Predicted effects of mutations in a nanobody against MhqR

The target is MhqR, a helix-turn-helix transcriptional regulator. The modelled binding site spans several helices, the adjoining loops and a small part of a strand. Every structure and binding outcome described here is computed, and none has been measured.

Target sequence: MSHKVTNQTLATQRVRLWLHMLKAVRTVESALRERLRKHFEMTLPRFDVMATLYAVPEGLRMTELSEQLVVSSGNVTGIVEKLVEDGLVERQSMENDRRAHLVKTTDKGRKLMEEATTAHRAWVDELLNEVSEPDVARAISIMLDIRHAPRG

Starting nanobody (VHH) sequence: EVQLVESGGGLVQPGGSLRLSCAASGFIPGRSKLGWFRQAPGQEREFVAAIILRSGPTDYSDSAEGRFTISRDNAKNTVYLQMNSLKPEDTGVYFCARKPIMIYYLDIYVWGQGTQVTVSS

Predicted complex (target, then binder):
């Protein structure tokens, strides 16, 4: 006999899914914040910026960078300024538009991020080790459907 | 779904030139990174050049810099690779590739079918 409550609606189960998603993100995010702090003296917002720039060695405009961040939603300009002060990021004028500036990693920043991304990949793998390969694939598909669903 | 279609490959003598095109069907955000990779027989794909559609920054491999130029026509959703001073070692299948920008340090690309470039006398 099924343990499922027969009077629960799909709408109720979707709310339940949303709440578990939120708690799961908070749990993983909390673990990653602590590990970044301990091993790299790096906050999660700084990692978010650096990892995004690492993917684009040629650089991004500030508006593009802000749009690409996964975790951070606030003071991106302030984070970048601090990263420039620390020698991890630099600003570069575009060849054909002196008013346009790109933000990109320095050699120092890239070397740091080679280590940090290696560690981050391993930490995420460990934190999600209870999720089997088929379940990872299914979960990614579900998240993509949610992100790309039509909006009225 | 986004599809990438390469064209412009062919047979050319050493020292010659070719212009490859990569036309994208479907919506591509302007901040997407498009690029070219090539693969010689029995070799892994290697990076050649890339450009960010909206802002225009370019990146080149050491072997491509100075000889190849990547450019874009955003009105046509098309990226070009102008290849000059071609050498036999440039022979291979050239693939257009797209990296969605929401992918941190991960190397995840959407690939086209490829176009053959052959440089021989």
């Amino acid at each position: 006999m099924s343990h499922k409550v027969t009077n629960q609606t799909l709408a109720t189960q979707r709310v339940r899914l949303w709440l578990h998603m939120l708690k799961a993100v908070r749990t993983v995010e909390s673990a990653l914040r602590e590990r970044l702090r301990k091993h790299f003296e790096m906050t999660l917002p700084r990692f978010d910026v650096m990892a995004t720039l690492y993917a684009v060695p040629e650089g991004l405009r500030m508006t593009e960078l802000s749009e690409q961040l996964v975790v951070s939603s606030g003071n991106v300009t302030g984070i970048v300024e601090k990263l420039v002060e620390d020698g991890l990021v630099e600003r570069q004028s575009m060849e054909n538009d002196r008013r346009a500036h790109l933000v990109k990693t320095t050699d120092k920043g890239r070397k740091l991020m080679e280590e940090a991304t290696t560690a981050h990949r391993a930490w995420v793998d460990e934190l999600l080790n209870e999720v089997s390969e088929p379940d990872v694939a299914r979960a990614i598909s579900i998240m993509l459907d949610i992100r790309h669903a039509p909006r009225g | 779904e986004v599809q990438l279609v390469e064209s412009g490959g062919g047979l050319v003598q050493p020292g010659g030139s070719l212009r490859l095109s990569c036309a994208a069907s479907g919506f591509i955000p302007g901040r997407s990174k498009l690029g070219w990779f090539r693969q010689a027989p029995g070799q892994e794909r290697e990076f050649v050049a890339a450009i960010i559609l909206r802002s225009g920054p370019t990146d080149y491999s050491d072997s491509a810099e100075g000889r190849f130029t990547i450019s874009r026509d955003n009105a046509k959703n098309t990226v070009y690779l102008q290849m000059n001073s071609l050498k036999p070692e440039d022979t291979g299948v050239y693939f257009c590739a797209r990296k969605p920008i929401m992918i941190y340090y991960l190397d995840i690309y959407v690939w086209g079918q490829g176009t053959q470039v052959t440089v021989s006398s």

Residues are numbered sequentially along each chain, not by an antibody scheme. All mutations are in the binder, and each variant is made from, and compared with, the best design so far.

The first variant, D59A+I101L, changes CDR2 and CDR3 of the starting design, whose pose is too uncertain to assign contacts to either residue. Binding is expected to increase, and both mutations are kept. Ala59 rests against target Glu58, and Leu101 against target Val56 and Gln68. Removing a carboxylate beside Glu58 may relieve repulsion, and leucine may fit better than isoleucine, but this variant does not separate the two effects.

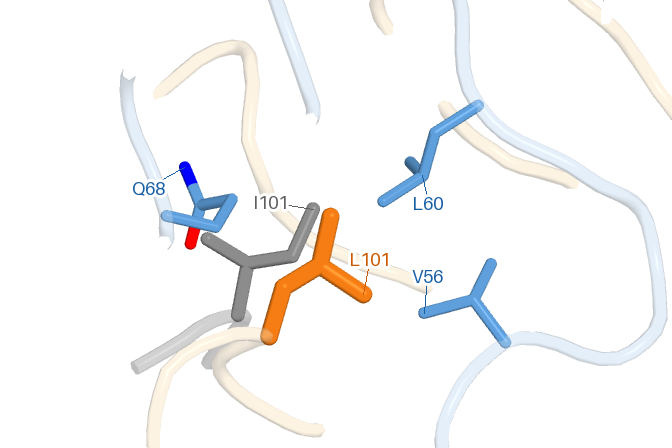
I101L is shown with target Val56, Leu60 and Gln68, the old side chain in gray, the new one in orange and target residues in blue. Only one of the repeated predictions is pictured each time, with dashes for its possible hydrogen bonds; the text counts only contacts that most of the models share.

S55G+L101Y replaces a serine that hydrogen-bonds to target Glu64 and the leucine lying against target Val56 and Gln68. The resulting binder is predicted to grip less firmly and is set aside. It has no reliable pose. Glycine lacks the bonding hydroxyl, and tyrosine may be too bulky for the leucine's space, so either could be responsible.

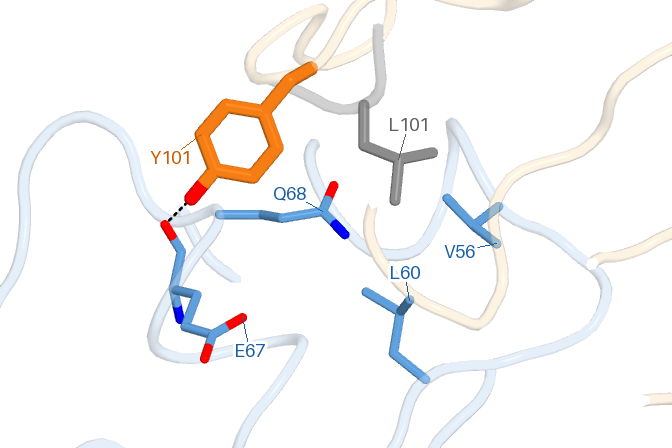
L101Y is shown with target Val56, Leu60, Glu67 and Gln68.

K99R alters a CDR3 lysine that only grazes target Ala55. The variant is predicted to gain considerable affinity and becomes the best design so far. Arg99 itself merely brushes target Ala55 and Val56, but new packing appears elsewhere: binder Lys33, Met102 and Tyr104 meet target Glu58, Gln68 and His120, respectively. Since the charge is unchanged, the broader guanidinium group may act indirectly, by supporting a favorable arrangement of the loops.

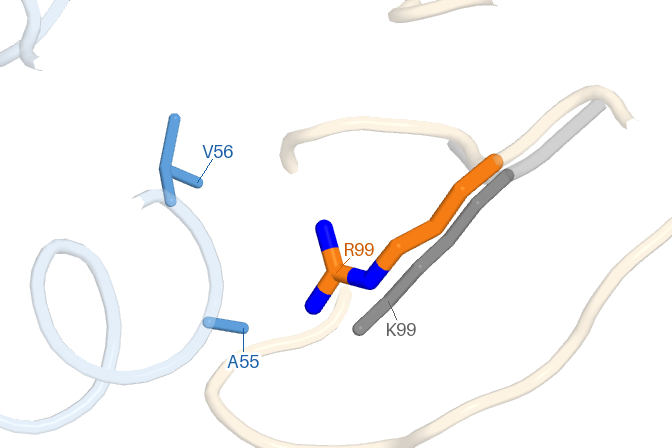
K99R is shown with target Ala55 and Val56.

P57N+A59H changes two CDR2 residues that contact target Glu58, with the proline also reaching target Leu102. Binding is expected to fall sharply, and neither mutation is kept. The binder can no longer be placed with confidence. Losing proline's rigidity could loosen the loop, while histidine could crowd Glu58.

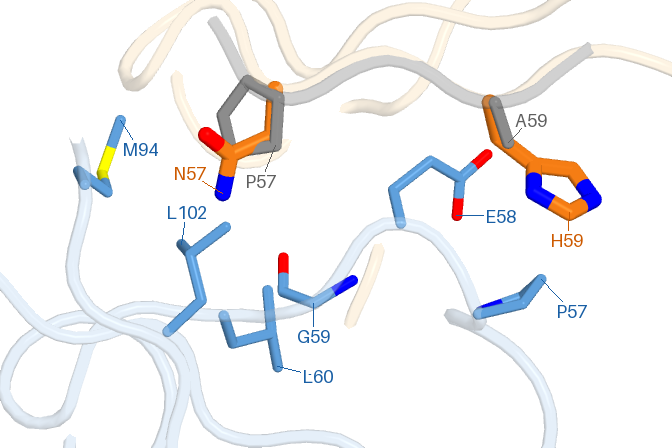
P57N+A59H is laid onto the earlier design's pose, with target Pro57, Glu58, Leu60, Met94 and Leu102.

A59D restores the starting aspartate where alanine sits against target Glu58. This yields a binder with a much weaker predicted grip, so Ala59 stays. No dependable pose emerges. The single change shows that position 59 matters in its own right, probably because aspartate brings two negative charges together.

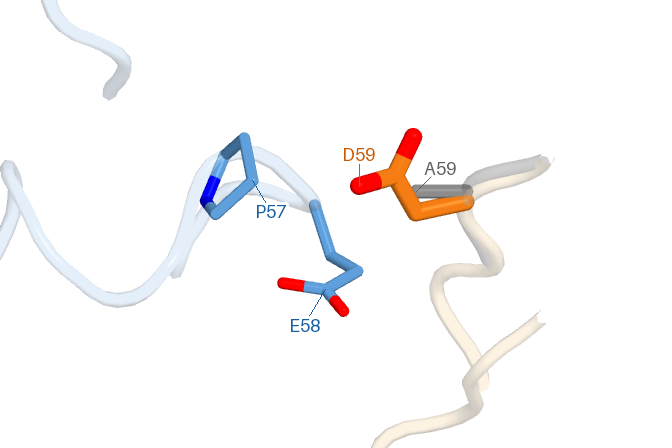
A59D is laid onto the earlier design's pose, with target Pro57 and Glu58.

S55G, now alone, removes a side chain that lies against target Arg61 and hydrogen-bonds to target Glu64. The variant is computed to lose much affinity and is dropped. Its placement is uncertain. The missing hydroxyl and glycine's added flexibility are both plausible causes.

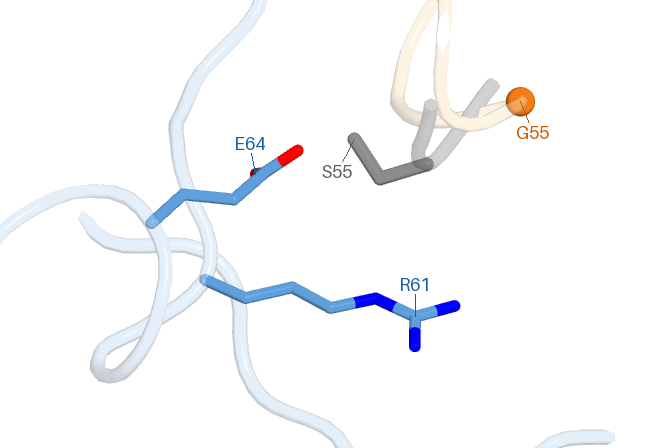
S55G is laid onto the earlier design's pose, with target Arg61 and Glu64.

A50G+R99S changes two residues at the margin of the interface, Ala50 in CDR2 near target Glu58 and Arg99 near target Ala55 and Val56. Binding is expected to decrease greatly, and the pair is discarded. Gly50 still skims Glu58, while Ser99 has no consistent target contact. Binder Met102 and Tyr105 lose their packing against target Gln68 and Phe47, respectively. This fits an indirect supporting role for Arg99, although the glycine may contribute.

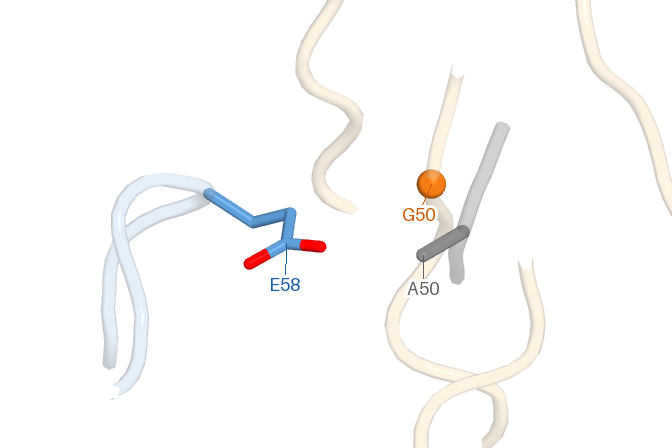
A50G is shown with target Glu58.

L101I returns the starting isoleucine to the position that contacts target Val56 and Gln68. The modelled grip is far weaker, so Leu101 is retained. No trustworthy pose is found. The two side chains match in size and are both hydrophobic, which points to shape: branching next to the backbone may suit this loop or surface poorly.

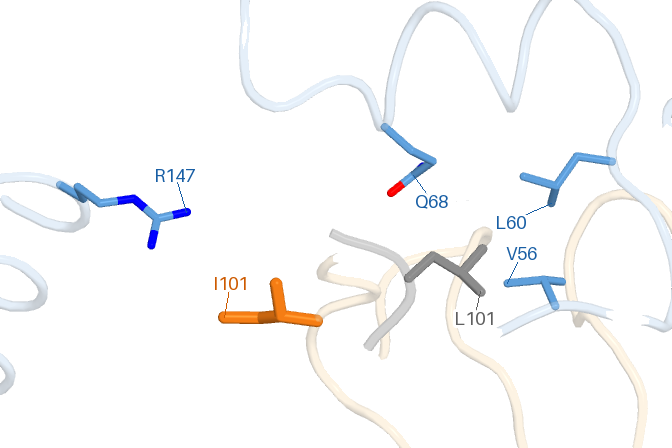
L101I is laid onto the earlier design's pose, with target Val56, Leu60, Gln68 and Arg147.

M102N+L106W alters two CDR3 residues. Met102 meets target Gln68 through packing and a backbone hydrogen bond, and Leu106 lightly touches target Arg121. A large loss of affinity is predicted, and the variant is not kept. With its pose unresolved, the cause could be the shorter, polar asparagine, the bulky tryptophan or both.

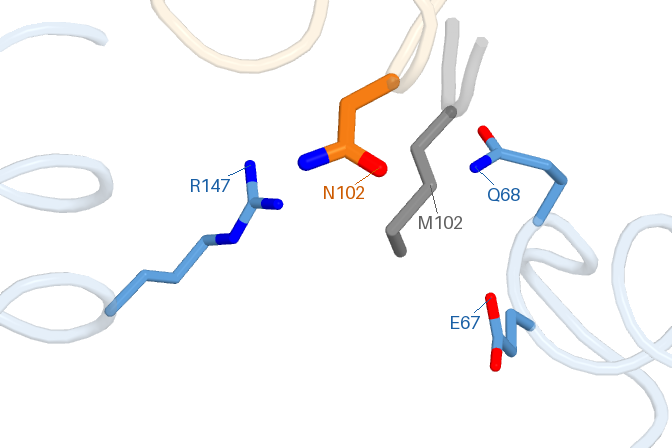
M102N is shown with target Glu67, Gln68 and Arg147.

L101D+L106T replaces the leucine against target Val56 and Gln68 and the leucine near target Arg121. Binding is expected to drop steeply, and both leucines stay. The variant has no well-defined pose. A charge beside the nonpolar Val56 is likely to be costly, though the effect of threonine cannot be separated.

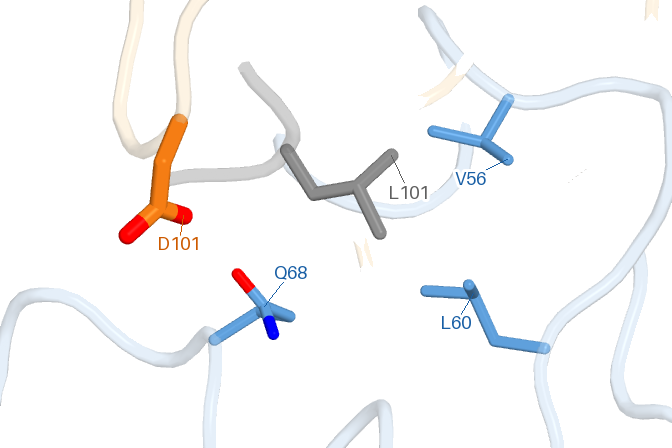
L101D is laid onto the earlier design's pose, with target Val56, Leu60 and Gln68.

S55R+Y104F changes the serine at target Arg61 and Glu64, together with a CDR3 tyrosine that nestles among target Phe47, Asp48, Ala51, Val70 and His120 and hydrogen-bonds to Asp48. This binder is predicted to hold far less firmly and is set aside. It cannot be reliably positioned. Phenylalanine keeps the ring but lacks the hydroxyl, while arginine may crowd or repel Arg61, and neither change is isolated here.

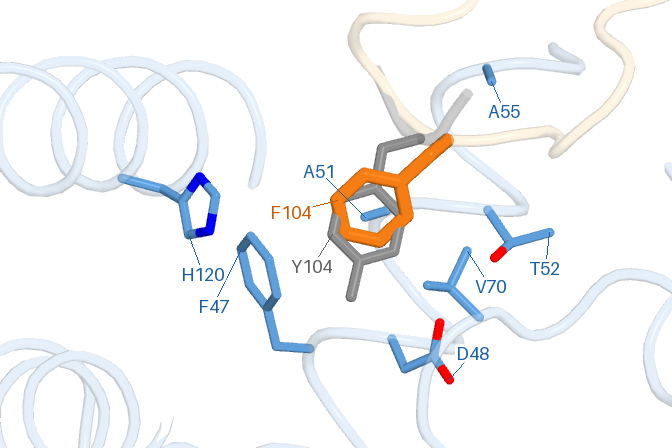
Y104F is shown with target Phe47, Asp48, Ala51, Val70 and His120.

Y105Q replaces a CDR3 tyrosine that contacts target Phe47, Thr117, His120 and Arg121, with hydrogen bonds to His120 and the Arg121 backbone. Predicted affinity falls greatly, so Tyr105 remains. No convincing pose results. Glutamine can form hydrogen bonds, but probably cannot match the ring's reach or its broad packing against these helices.

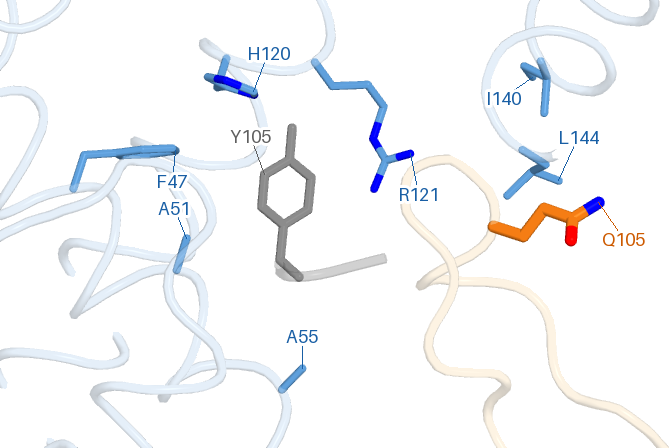
Y105Q is laid onto the earlier design's pose, with target Phe47, Ala51, His120 and Arg121.

M102S shortens the methionine that lies against target Gln68 and bonds to it through the backbone. Binding is expected to weaken markedly, and the mutation is dropped. The pose becomes uncertain. Serine could in principle make the same backbone bond, so methionine's side chain likely matters for packing or loop shape.

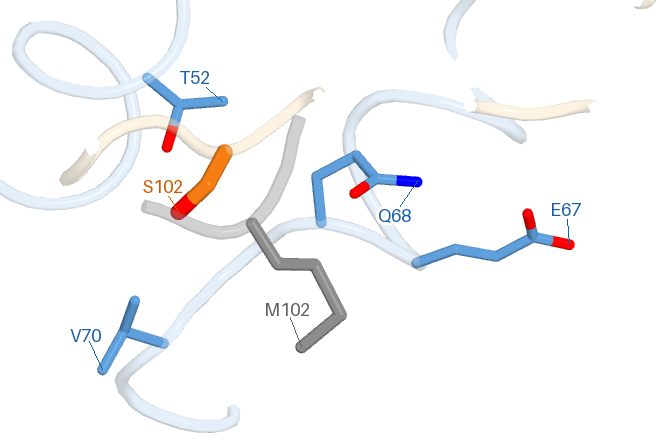
M102S is laid onto the earlier design's pose, with target Thr52, Glu67, Gln68 and Val70.

R31S replaces a CDR1 arginine that contacts target Glu67 and Gln68 and forms a salt bridge with Glu67. It yields a binder predicted to grip more firmly, which becomes the best design so far. Ser31 sits against target Glu64 and Glu67, hydrogen-bonds to Glu67 and makes a backbone hydrogen bond to Gln68. Binder Ile52 gains contact with target Leu60, and binder Ser55 adds a backbone bond to Glu64. In exchange, binder Leu101 loses its packing against target Val56, and binder Met102 loses both interactions with Gln68. The smaller residue may let CDR1 and CDR2 settle closer, outweighing these losses and that of the salt bridge.

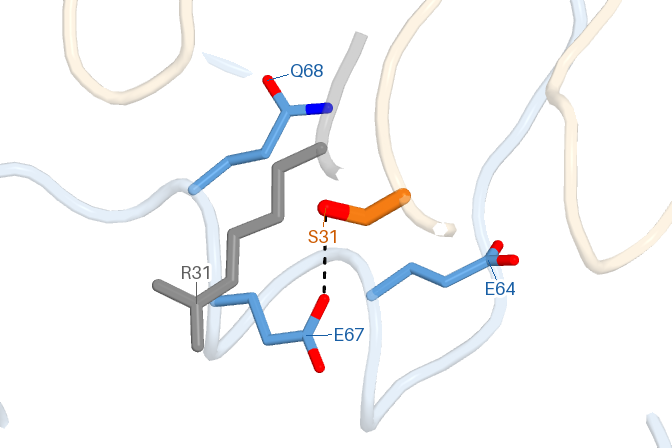
R31S is shown with target Glu64, Glu67 and Gln68.

R54N+P57E changes a CDR2 arginine salt-bridged to target Glu67 and the proline against target Glu58 and Leu102. The variant is computed to lose substantial affinity and is discarded. Neither new residue keeps a stable target contact. Binder Ser31 and Ile52 also lose packing against Glu67 and Glu58, respectively, and binder Lys33 loses its hydrogen bond to the backbone of target Ala55. A more negative, less rigid loop probably suits this acidic patch poorly.

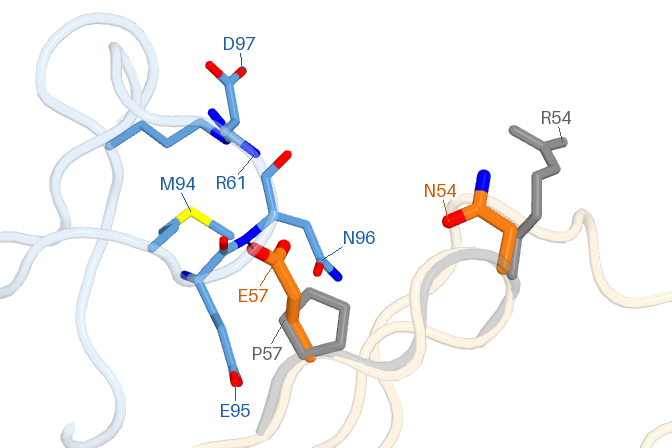
R54N+P57E is shown with the old binder laid onto the new pose, beside target Arg61, Met94, Glu95, Asn96 and Asp97.

T58N alters a CDR2 threonine in only glancing contact with target Glu58. Binding is expected to decrease sharply, so Thr58 stays. Asn58 touches Glu58 just as lightly, but binder Ile52 loses its packing there, and binder Ser55 loses its backbone bond to target Glu64. Threonine may therefore help hold CDR2 in shape.

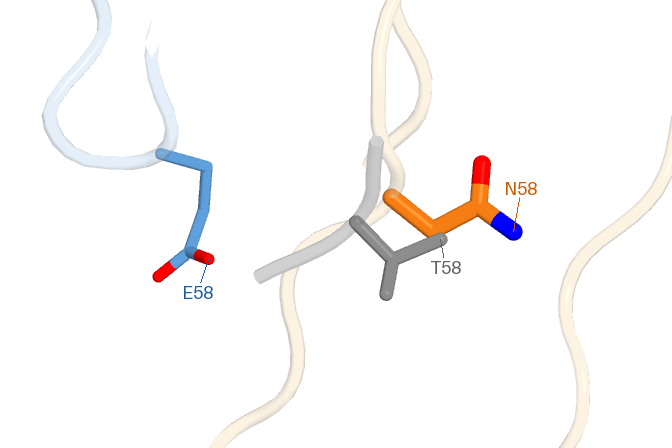
T58N is shown with target Glu58.

I103F enlarges a CDR3 residue that just reaches target Val70. The predicted grip is much weaker, and Ile103 is retained. Phe103 makes no persistent target contact, and so small a change in contacts does not explain the result.

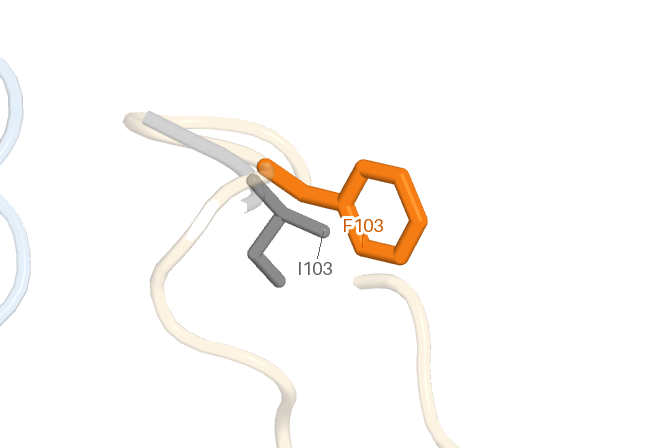
I103F is shown with no target residue close enough to be drawn.

The best design overall carries R31S+D59A+K99R+I101L. It is predicted to bind far better than the starting design, with moderate confidence in the modelled interface.

Final sequence: EVQLVESGGGLVQPGGSLRLSCAASGFIPGSSKLGWFRQAPGQEREFVAAIILRSGPTAYSDSAEGRFTISRDNAKNTVYLQMNSLKPEDTGVYFCARRPLMIYYLDIYVWGQGTQVTVSS

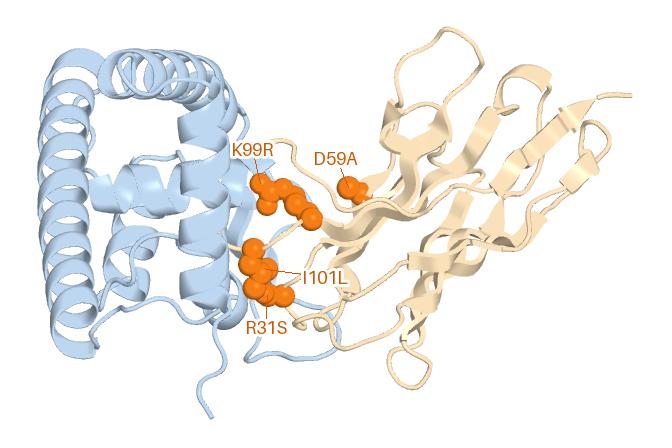
The whole final complex is shown with the target in pale blue, the binder in pale orange and side chains that differ from the start as orange spheres.

The predictions favor tyrosines at binder positions 104 and 105, which pack around target Phe47 and His120 and hydrogen-bond to target Asp48, His120 and the Arg121 backbone. Along the acidic stretch of target Glu58, Glu64 and Glu67, they favor salt bridges from binder Lys33 and Arg54, small hydrogen-bonding serines at 31 and 55, and nonpolar packing from Ile52, Pro57 and Ala59. Leucine is preferred at binder position 101, against target Gln68. Binder Thr58, Arg99, Met102 and Ile103 are also favored despite little direct contact in the final model, possibly because they shape the loops.

The predictions argue against an acidic side chain facing target Glu58, glycine at binder position 55, isoleucine at 101 and glutamine in place of the ring at 105. Nor do they reward opposite charge everywhere on this acidic surface, since serine is preferred to a salt-bridging arginine at binder position 31.